The binder covers a mostly helical surface on a bacterial histidine kinase. Two patches rich in leucine, valine and other nonpolar residues flank a charged region dominated by arginines, and the binder, a 66-residue minibinder, lays two helices across them. All structures and outcomes described here come from computation, and none has been verified by experiment.

Target sequence: MRIADVLRNKGAAVVTINPDATVRELLAGLAEQNIGAMVVVGAEGVVGIVSERDVVRELHTHGASVLSRPVSKIMTSDVATCTKSDTVDSLSVLMTNNRVRHVPVLDGKKLIGIVSIGDVVKTRMQELEAEQQQLQSYITQG

Starting binder: SIPMKKAMIKYYVAKYRAADREYEKLLQNGMRDLKRIHYLGKAYEIYVSILKKLAKAAYDEEKALQ

Backbone model:
């Protein structure tokens, strides 16, 4: 299964945020879109990725004052990326090896989506269920 | 109150961090227990939702007093 299939199933809407936006604005956008992370895009293109995990880490350290900080101060700037032709298996290896739970999807230089570890797990569970159902069908027809 | 909201934030940060550590362990074991990874992920999403509401409320209350 390819990343293109995952984007087709979840929707391919591009959700981004400016590095100067506040964490409060980030949280509002994450809730509105029902997502756990956004790609940070500045004048020069993709500059980072920021997630709910980053916010909770900052809440632990600084309390509610984190809500007034710019996204650029809490984001990850060294962003691992993938393409729509990559396999779900290769993406899951990239995620676990780099300890990242969200990966932007690029087509050349164009940001076309984002895939989460939850998306990978859900896709893998659906694949296994389909394989089980086909095998069960074959056995019971015999 | 602000002190109560701060105490609740600390409580739910601790719950989230414990769930997050267990989630990371399951992921690093080669994602073999997909069902448990899925359900644990759902559980800590609840903690995040609570934390977002508490942090927003605490922040808004603090700004109203200034």

Each variant is built on, and compared with, the parent sequence, meaning the best design up to that point.

## Variant 1: Q28E

Binder Q28, in helix 1, hydrogen-bonds to the backbone of target T96 and rests against R99. Q28E likely makes a poorer binder than the parent sequence and is dropped. The glutamate forms a salt bridge with target R99 but cannot donate a hydrogen bond to the backbone, which may explain the loss.

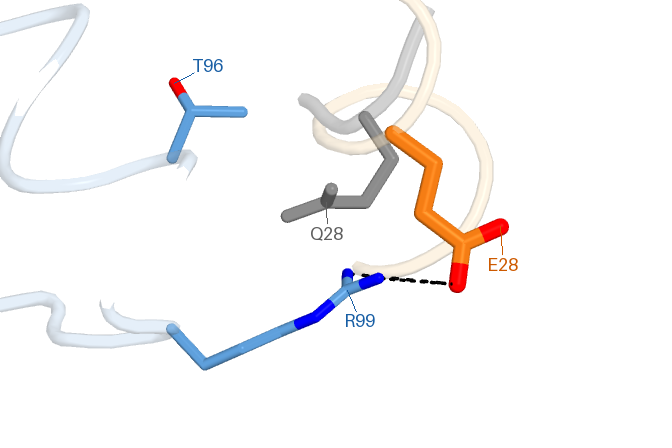
Q28E near target T96 and R99, with the old side chain gray, the new one orange and target residues blue. Only one of the repeated predictions is pictured each time, with dashes for its possible hydrogen bonds; the discussion ignores those that don't recur across predictions.

## Variant 2: E45R

Binder E45, in helix 2, has no steady partner on the target. E45R brings a predicted affinity gain and is carried forward. The arginine only grazes target N34 in this model, so direct contacts explain little. Reversing the charge may suit the nearby target E52.

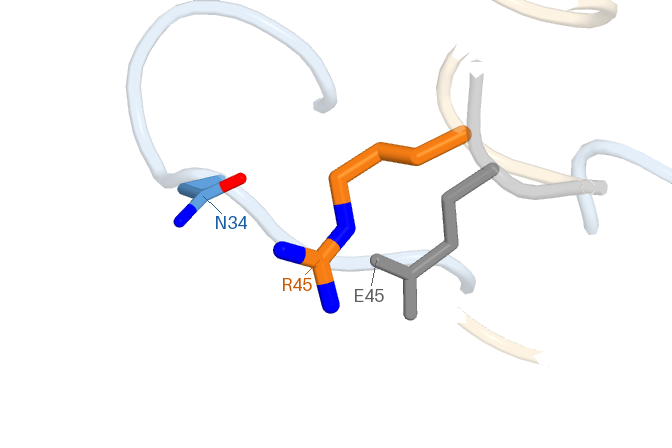
E45R beside target N34.

## Variant 3: Y59Q

Binder Y59, late in helix 2, lies against target A64, L67 and S68. Y59Q is predicted to disfavor binding and is not kept. The glutamine hydrogen-bonds to target R24 and S68 and still meets L67, but loses A64. These polar bonds apparently do not replace the ring's broad coverage.

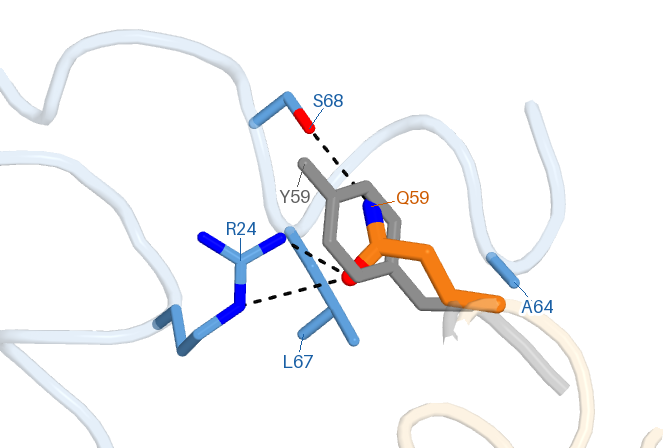
Y59Q among target R24, A64, L67 and S68.

## Variant 4: L51F+Y59F

In helix 2, binder L51 touches target V56, while binder Y59 covers target A64, L67 and S68. L51F+Y59F likely binds far more weakly than the parent sequence, which stays. F51 reaches target L27, V56 and L59, while F59 trades the tyrosine's partners for target R24. Either added bulk at 51 or the missing hydroxyl at 59 could shift the fit.

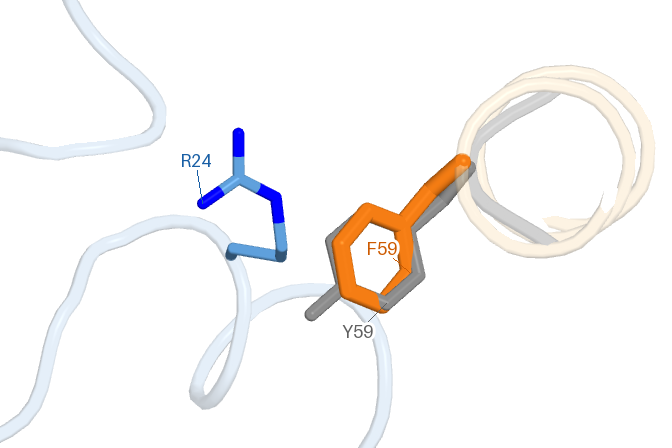
Y59F near target R24, with the old binder laid onto the new pose.

## Variant 5: Y23E+A55Y

Binder Y23 in helix 1 leans on target R101 and I117, and binder A55 in helix 2 on target L59. Y23E+A55Y is flagged for a large predicted affinity loss and discarded. E23 forms salt bridges with target R53 and R101 but gives up I117, and Y55 still meets target L59. Binder Q28 and Y44 also lose their hydrogen bonds to the target. Lost nonpolar contact at 23 or crowding at 55 may be responsible.

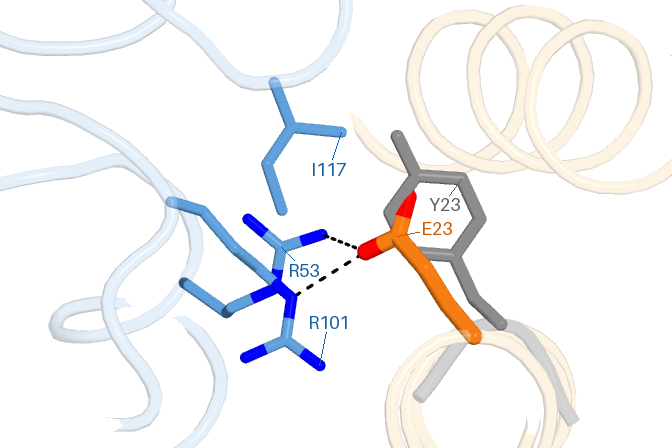
Y23E with target R53, R101 and I117.

## Variant 6: K56F+A58V

In helix 2, binder K56 sits against the similarly charged target R24, and binder A58 just brushes target A64. K56F+A58V is predicted to favor binding, and both substitutions join the parent sequence. F56 settles against target R24, L27 and L67, and V58 meets target A64 more fully. Relief of repulsion and added nonpolar contact are plausible reasons, though the two substitutions cannot be credited separately.

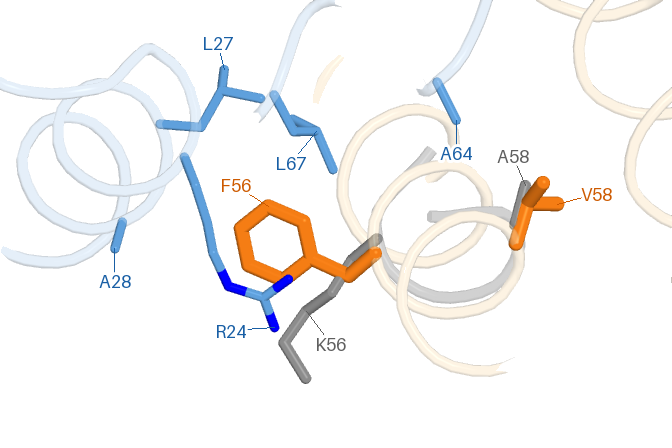
K56F+A58V with target R24, L27, A28, A64 and L67.

## Variant 7: R45K+V48A

Binder R45 now hydrogen-bonds to target N34 and the backbone of I35, and forms a salt bridge with target E52, which binder V48 also touches. R45K+V48A likely binds on par with the parent sequence and is not adopted. K45 only skims target N34, while A48 still meets target E52. Positive charge at 45 may matter more than the arginine's particular bonds.

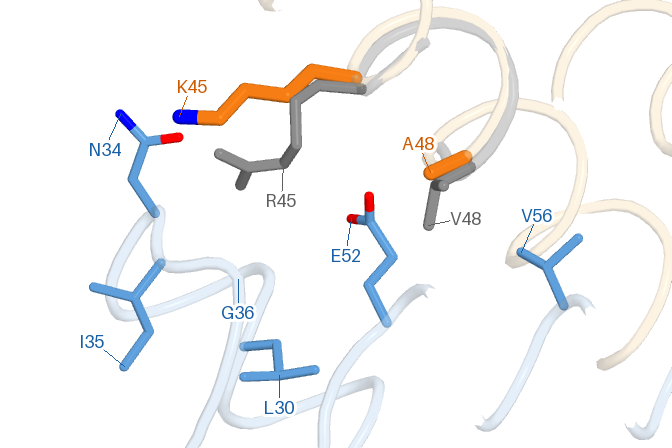
R45K+V48A near target N34, I35 and E52.

## Variant 8: L34I+R45W

Binder L34, early in helix 2, contacts target V121, R124 and M125, and binder R45 engages target N34, I35 and E52. L34I+R45W shows a computed affinity loss and is set aside. I34 keeps the leucine's partners, whereas W45 finds no stable contact. That points to position 45, although a cost from the branched isoleucine is also possible.

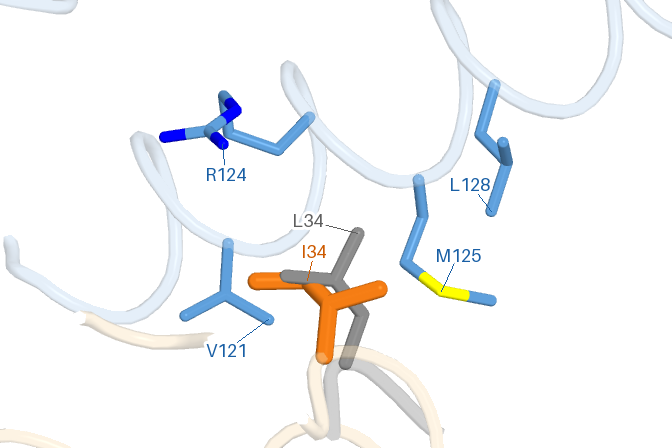
L34I with target V121, R124, M125 and L128.

## Variant 9: R45Y+A55L

Binder R45 bonds with target N34, I35 and E52, while binder A55 lightly touches target L59, A64 and L67. R45Y+A55L is expected to disfavor binding and is dropped. Y45 merely grazes target N34. L55 presses on target L59 and A64, and helix 1 loses contacts with target V56 and H60. The missing charge or a wedging effect at 55 could account for the result.

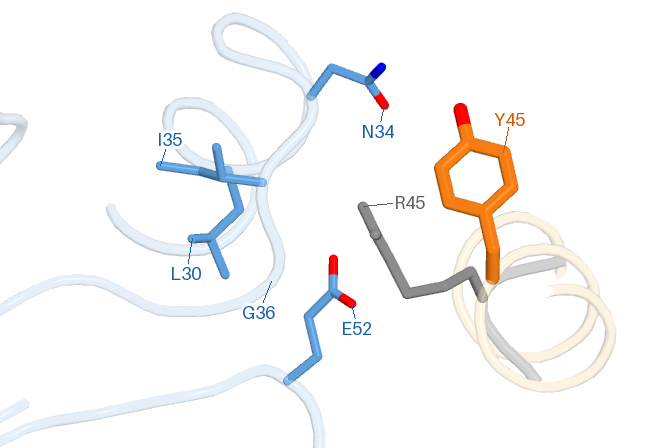
R45Y near target N34, I35 and E52.

## Variant 10: E24Q+V48Y

Binder E24, in helix 1, forms salt bridges with target R99 and R101, and binder V48 rests on target E52. E24Q+V48Y is likely a poorer binder, so the parent sequence stands. Q24 makes only a hydrogen bond to target R101, Y48 adds target L27, and binder Q28 loses its contacts. Weaker charge pairing is a plausible cause, but bulk at 48 may contribute.

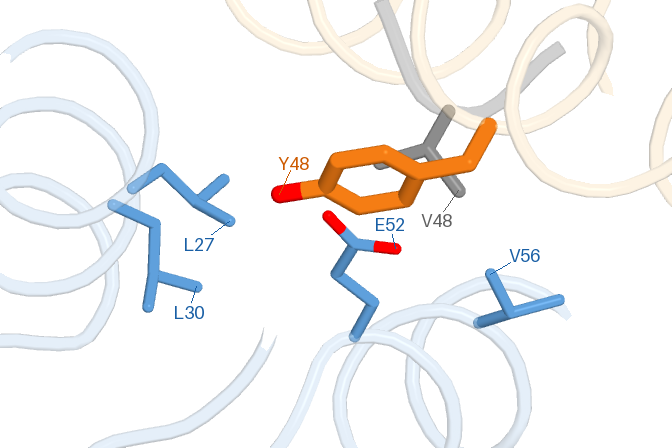
V48Y with target L27, L30, E52 and V56.

## Variant 11: Y44M+K52R

In helix 2, binder Y44 hydrogen-bonds to target R101, and binder K52 lies along target L27. Y44M+K52R is flagged for a predicted affinity gain, and both substitutions are kept. M44 hardly reaches target R101, while R52 spans target L27 and A31. The tyrosine's bond seems dispensable and the arginine's reach may help, but neither change is tested alone.

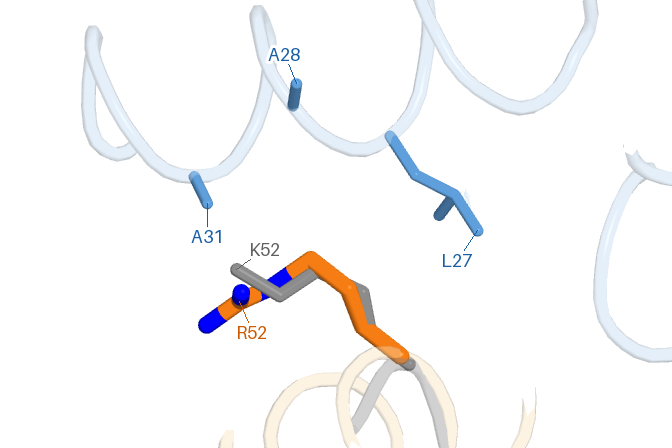
K52R beside target L27, A28 and A31.

## Variant 12: M31Y+L51K

Binder M31, in the loop between the helices, touches target I117 and V121, and binder L51 now touches target L59. M31Y+L51K disfavors binding in the model and is not kept. Y31 adds target S92, and K51 lies against target V56 and L59. Placing a charge among these nonpolar residues may be costly, though the tyrosine could share the blame.

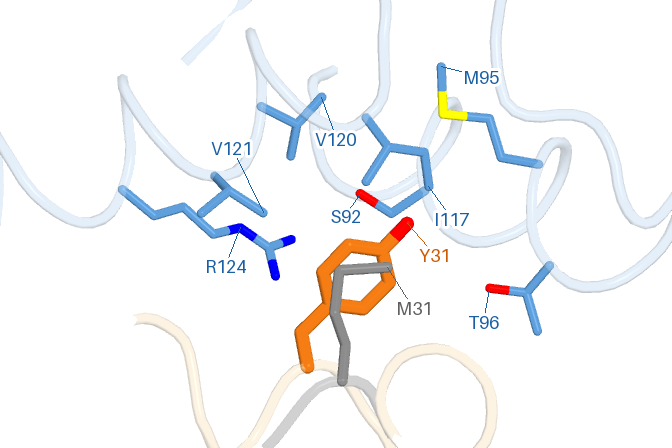
M31Y near target S92, I117 and V121.

## Variant 13: I37V+F56Y

In helix 2, binder I37 meets target V121, and binder F56 meets target R24, L27 and L67. I37V+F56Y likely binds about as well as the parent sequence, which is retained. Both positions keep their partners, and Y56 adds hydrogen bonds to the backbone of target R24 and A28. These may simply replace bonds to water.

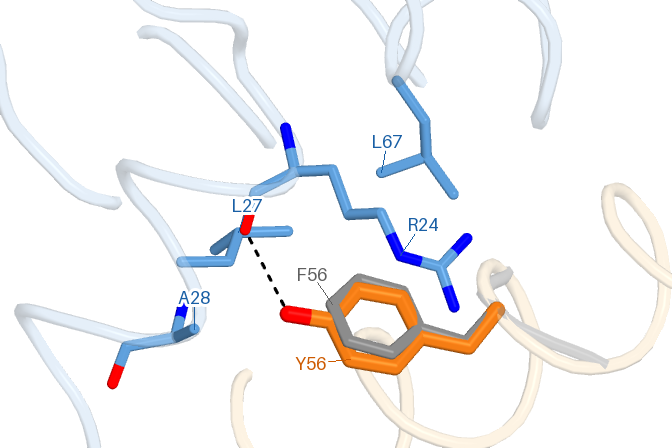
F56Y with target R24, L27, A28 and L67.

## Variant 14: M31R+A55S

Binder M31 covers target I117 and V121, while binder A55 skims target L59, A64 and L67. M31R+A55S leaves predicted affinity about the same and is not adopted. R31 keeps target I117 and hydrogen-bonds to S92 and T96, and S55 sits against target A64. Polar bonds may offset lost nonpolar contact in the loop, and serine seems small enough to fit.

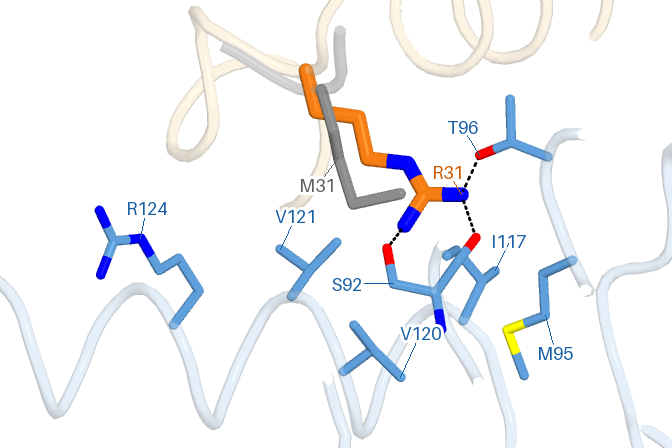
M31R near target S92, T96, I117 and V121.

## Variant 15: R52F+A55Y

Binder R52 lies across target L27 and A31, and binder A55 has only light contact with target L59, A64 and L67. R52F+A55Y is predicted to disfavor binding strongly and is discarded. F52 contacts target L27, E52, V55, V56 and L59, and Y55 meets target L59 and A64. Binder V13, Y16 and V58 each lose contact, suggesting that the new rings displace other parts of the interface.

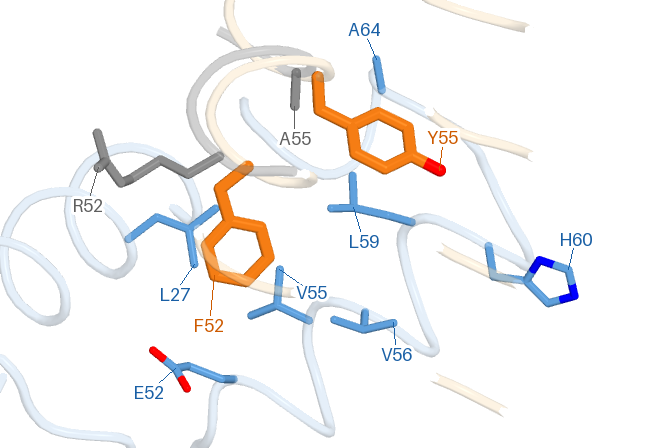
R52F+A55Y among target L27, E52, V55, V56, L59 and A64.

## Variant 16: Y16I+D20S

In helix 1, binder Y16 rests on target R53 and V56, and binder D20 forms salt bridges with target R53 and R101. Y16I+D20S is likely a far poorer binder than the parent sequence and is dropped. The model cannot place this variant reliably, so its contacts are unknown. Removing both the ring and the charge probably undermines an anchor around target R53.

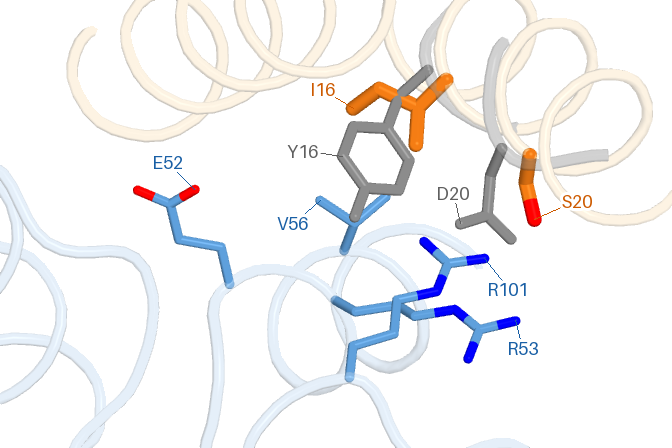
Y16I+D20S near target E52, R53, V56 and R101, with the variant laid onto the earlier design's pose.

## Variant 17: K15L+V48A

Binder K15, in helix 1, has no lasting target contact, and binder V48 touches target E52. K15L+V48A registers as neutral for predicted affinity, and the parent sequence stays. L15 also remains unengaged, and A48 still reaches target E52. As in variant 7, a small side chain appears sufficient at 48.

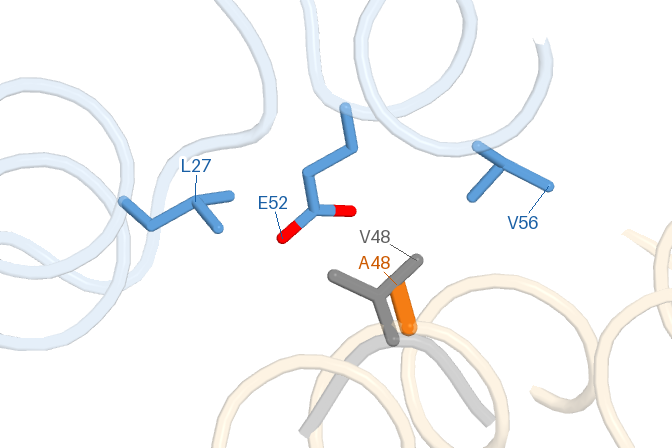
V48A with target L27, E52 and V56.

## The resulting design

The best design carries Y44M+E45R+K52R+K56F+A58V. It is predicted to bind far better than the start, with a confidently modelled interface.

Final binder: SIPMKKAMIKYYVAKYRAADREYEKLLQNGMRDLKRIHYLGKAMRIYVSILRKLAFAVYDEEKALQ

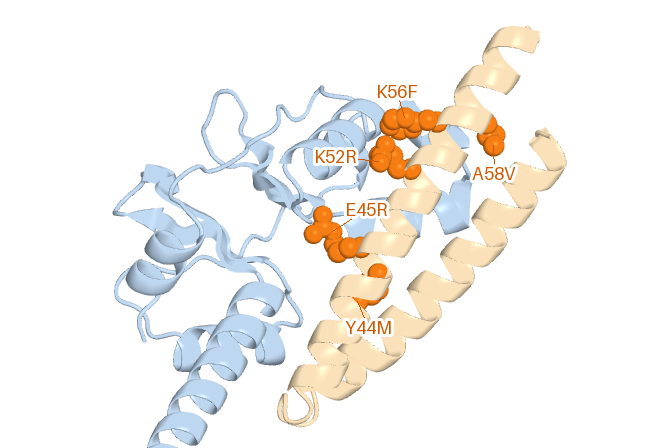
The final complex, with the target pale blue, the binder pale orange and side chains that differ from the start as orange spheres.

## What the predictions favor

On helix 1, the predictions favor acidic residues at 20 and 24 facing target R53, R99 and R101, aromatic rings at 16 and 23, and a glutamine at 28 for the backbone of target T96. Binder M31, L34, I37 and H38 cover the patch around target I117, V121 and M125, with arginine also tolerated at 31.

On helix 2, they favor a positive charge at 45 near target E52, leucine at 51 and arginine at 52, the last alongside methionine at 44. An aromatic ring at 56, valine at 58 and tyrosine at 59 suit the patch around target L27, A64 and L67. Small side chains fit best at 48 and 55.

The predictions argue against removing the helix 1 acids, placing aromatics at 45, adding bulk at 48, 51 or 55, and putting a charge at 51. These warnings come from paired substitutions, so the cost of each alone is uncertain.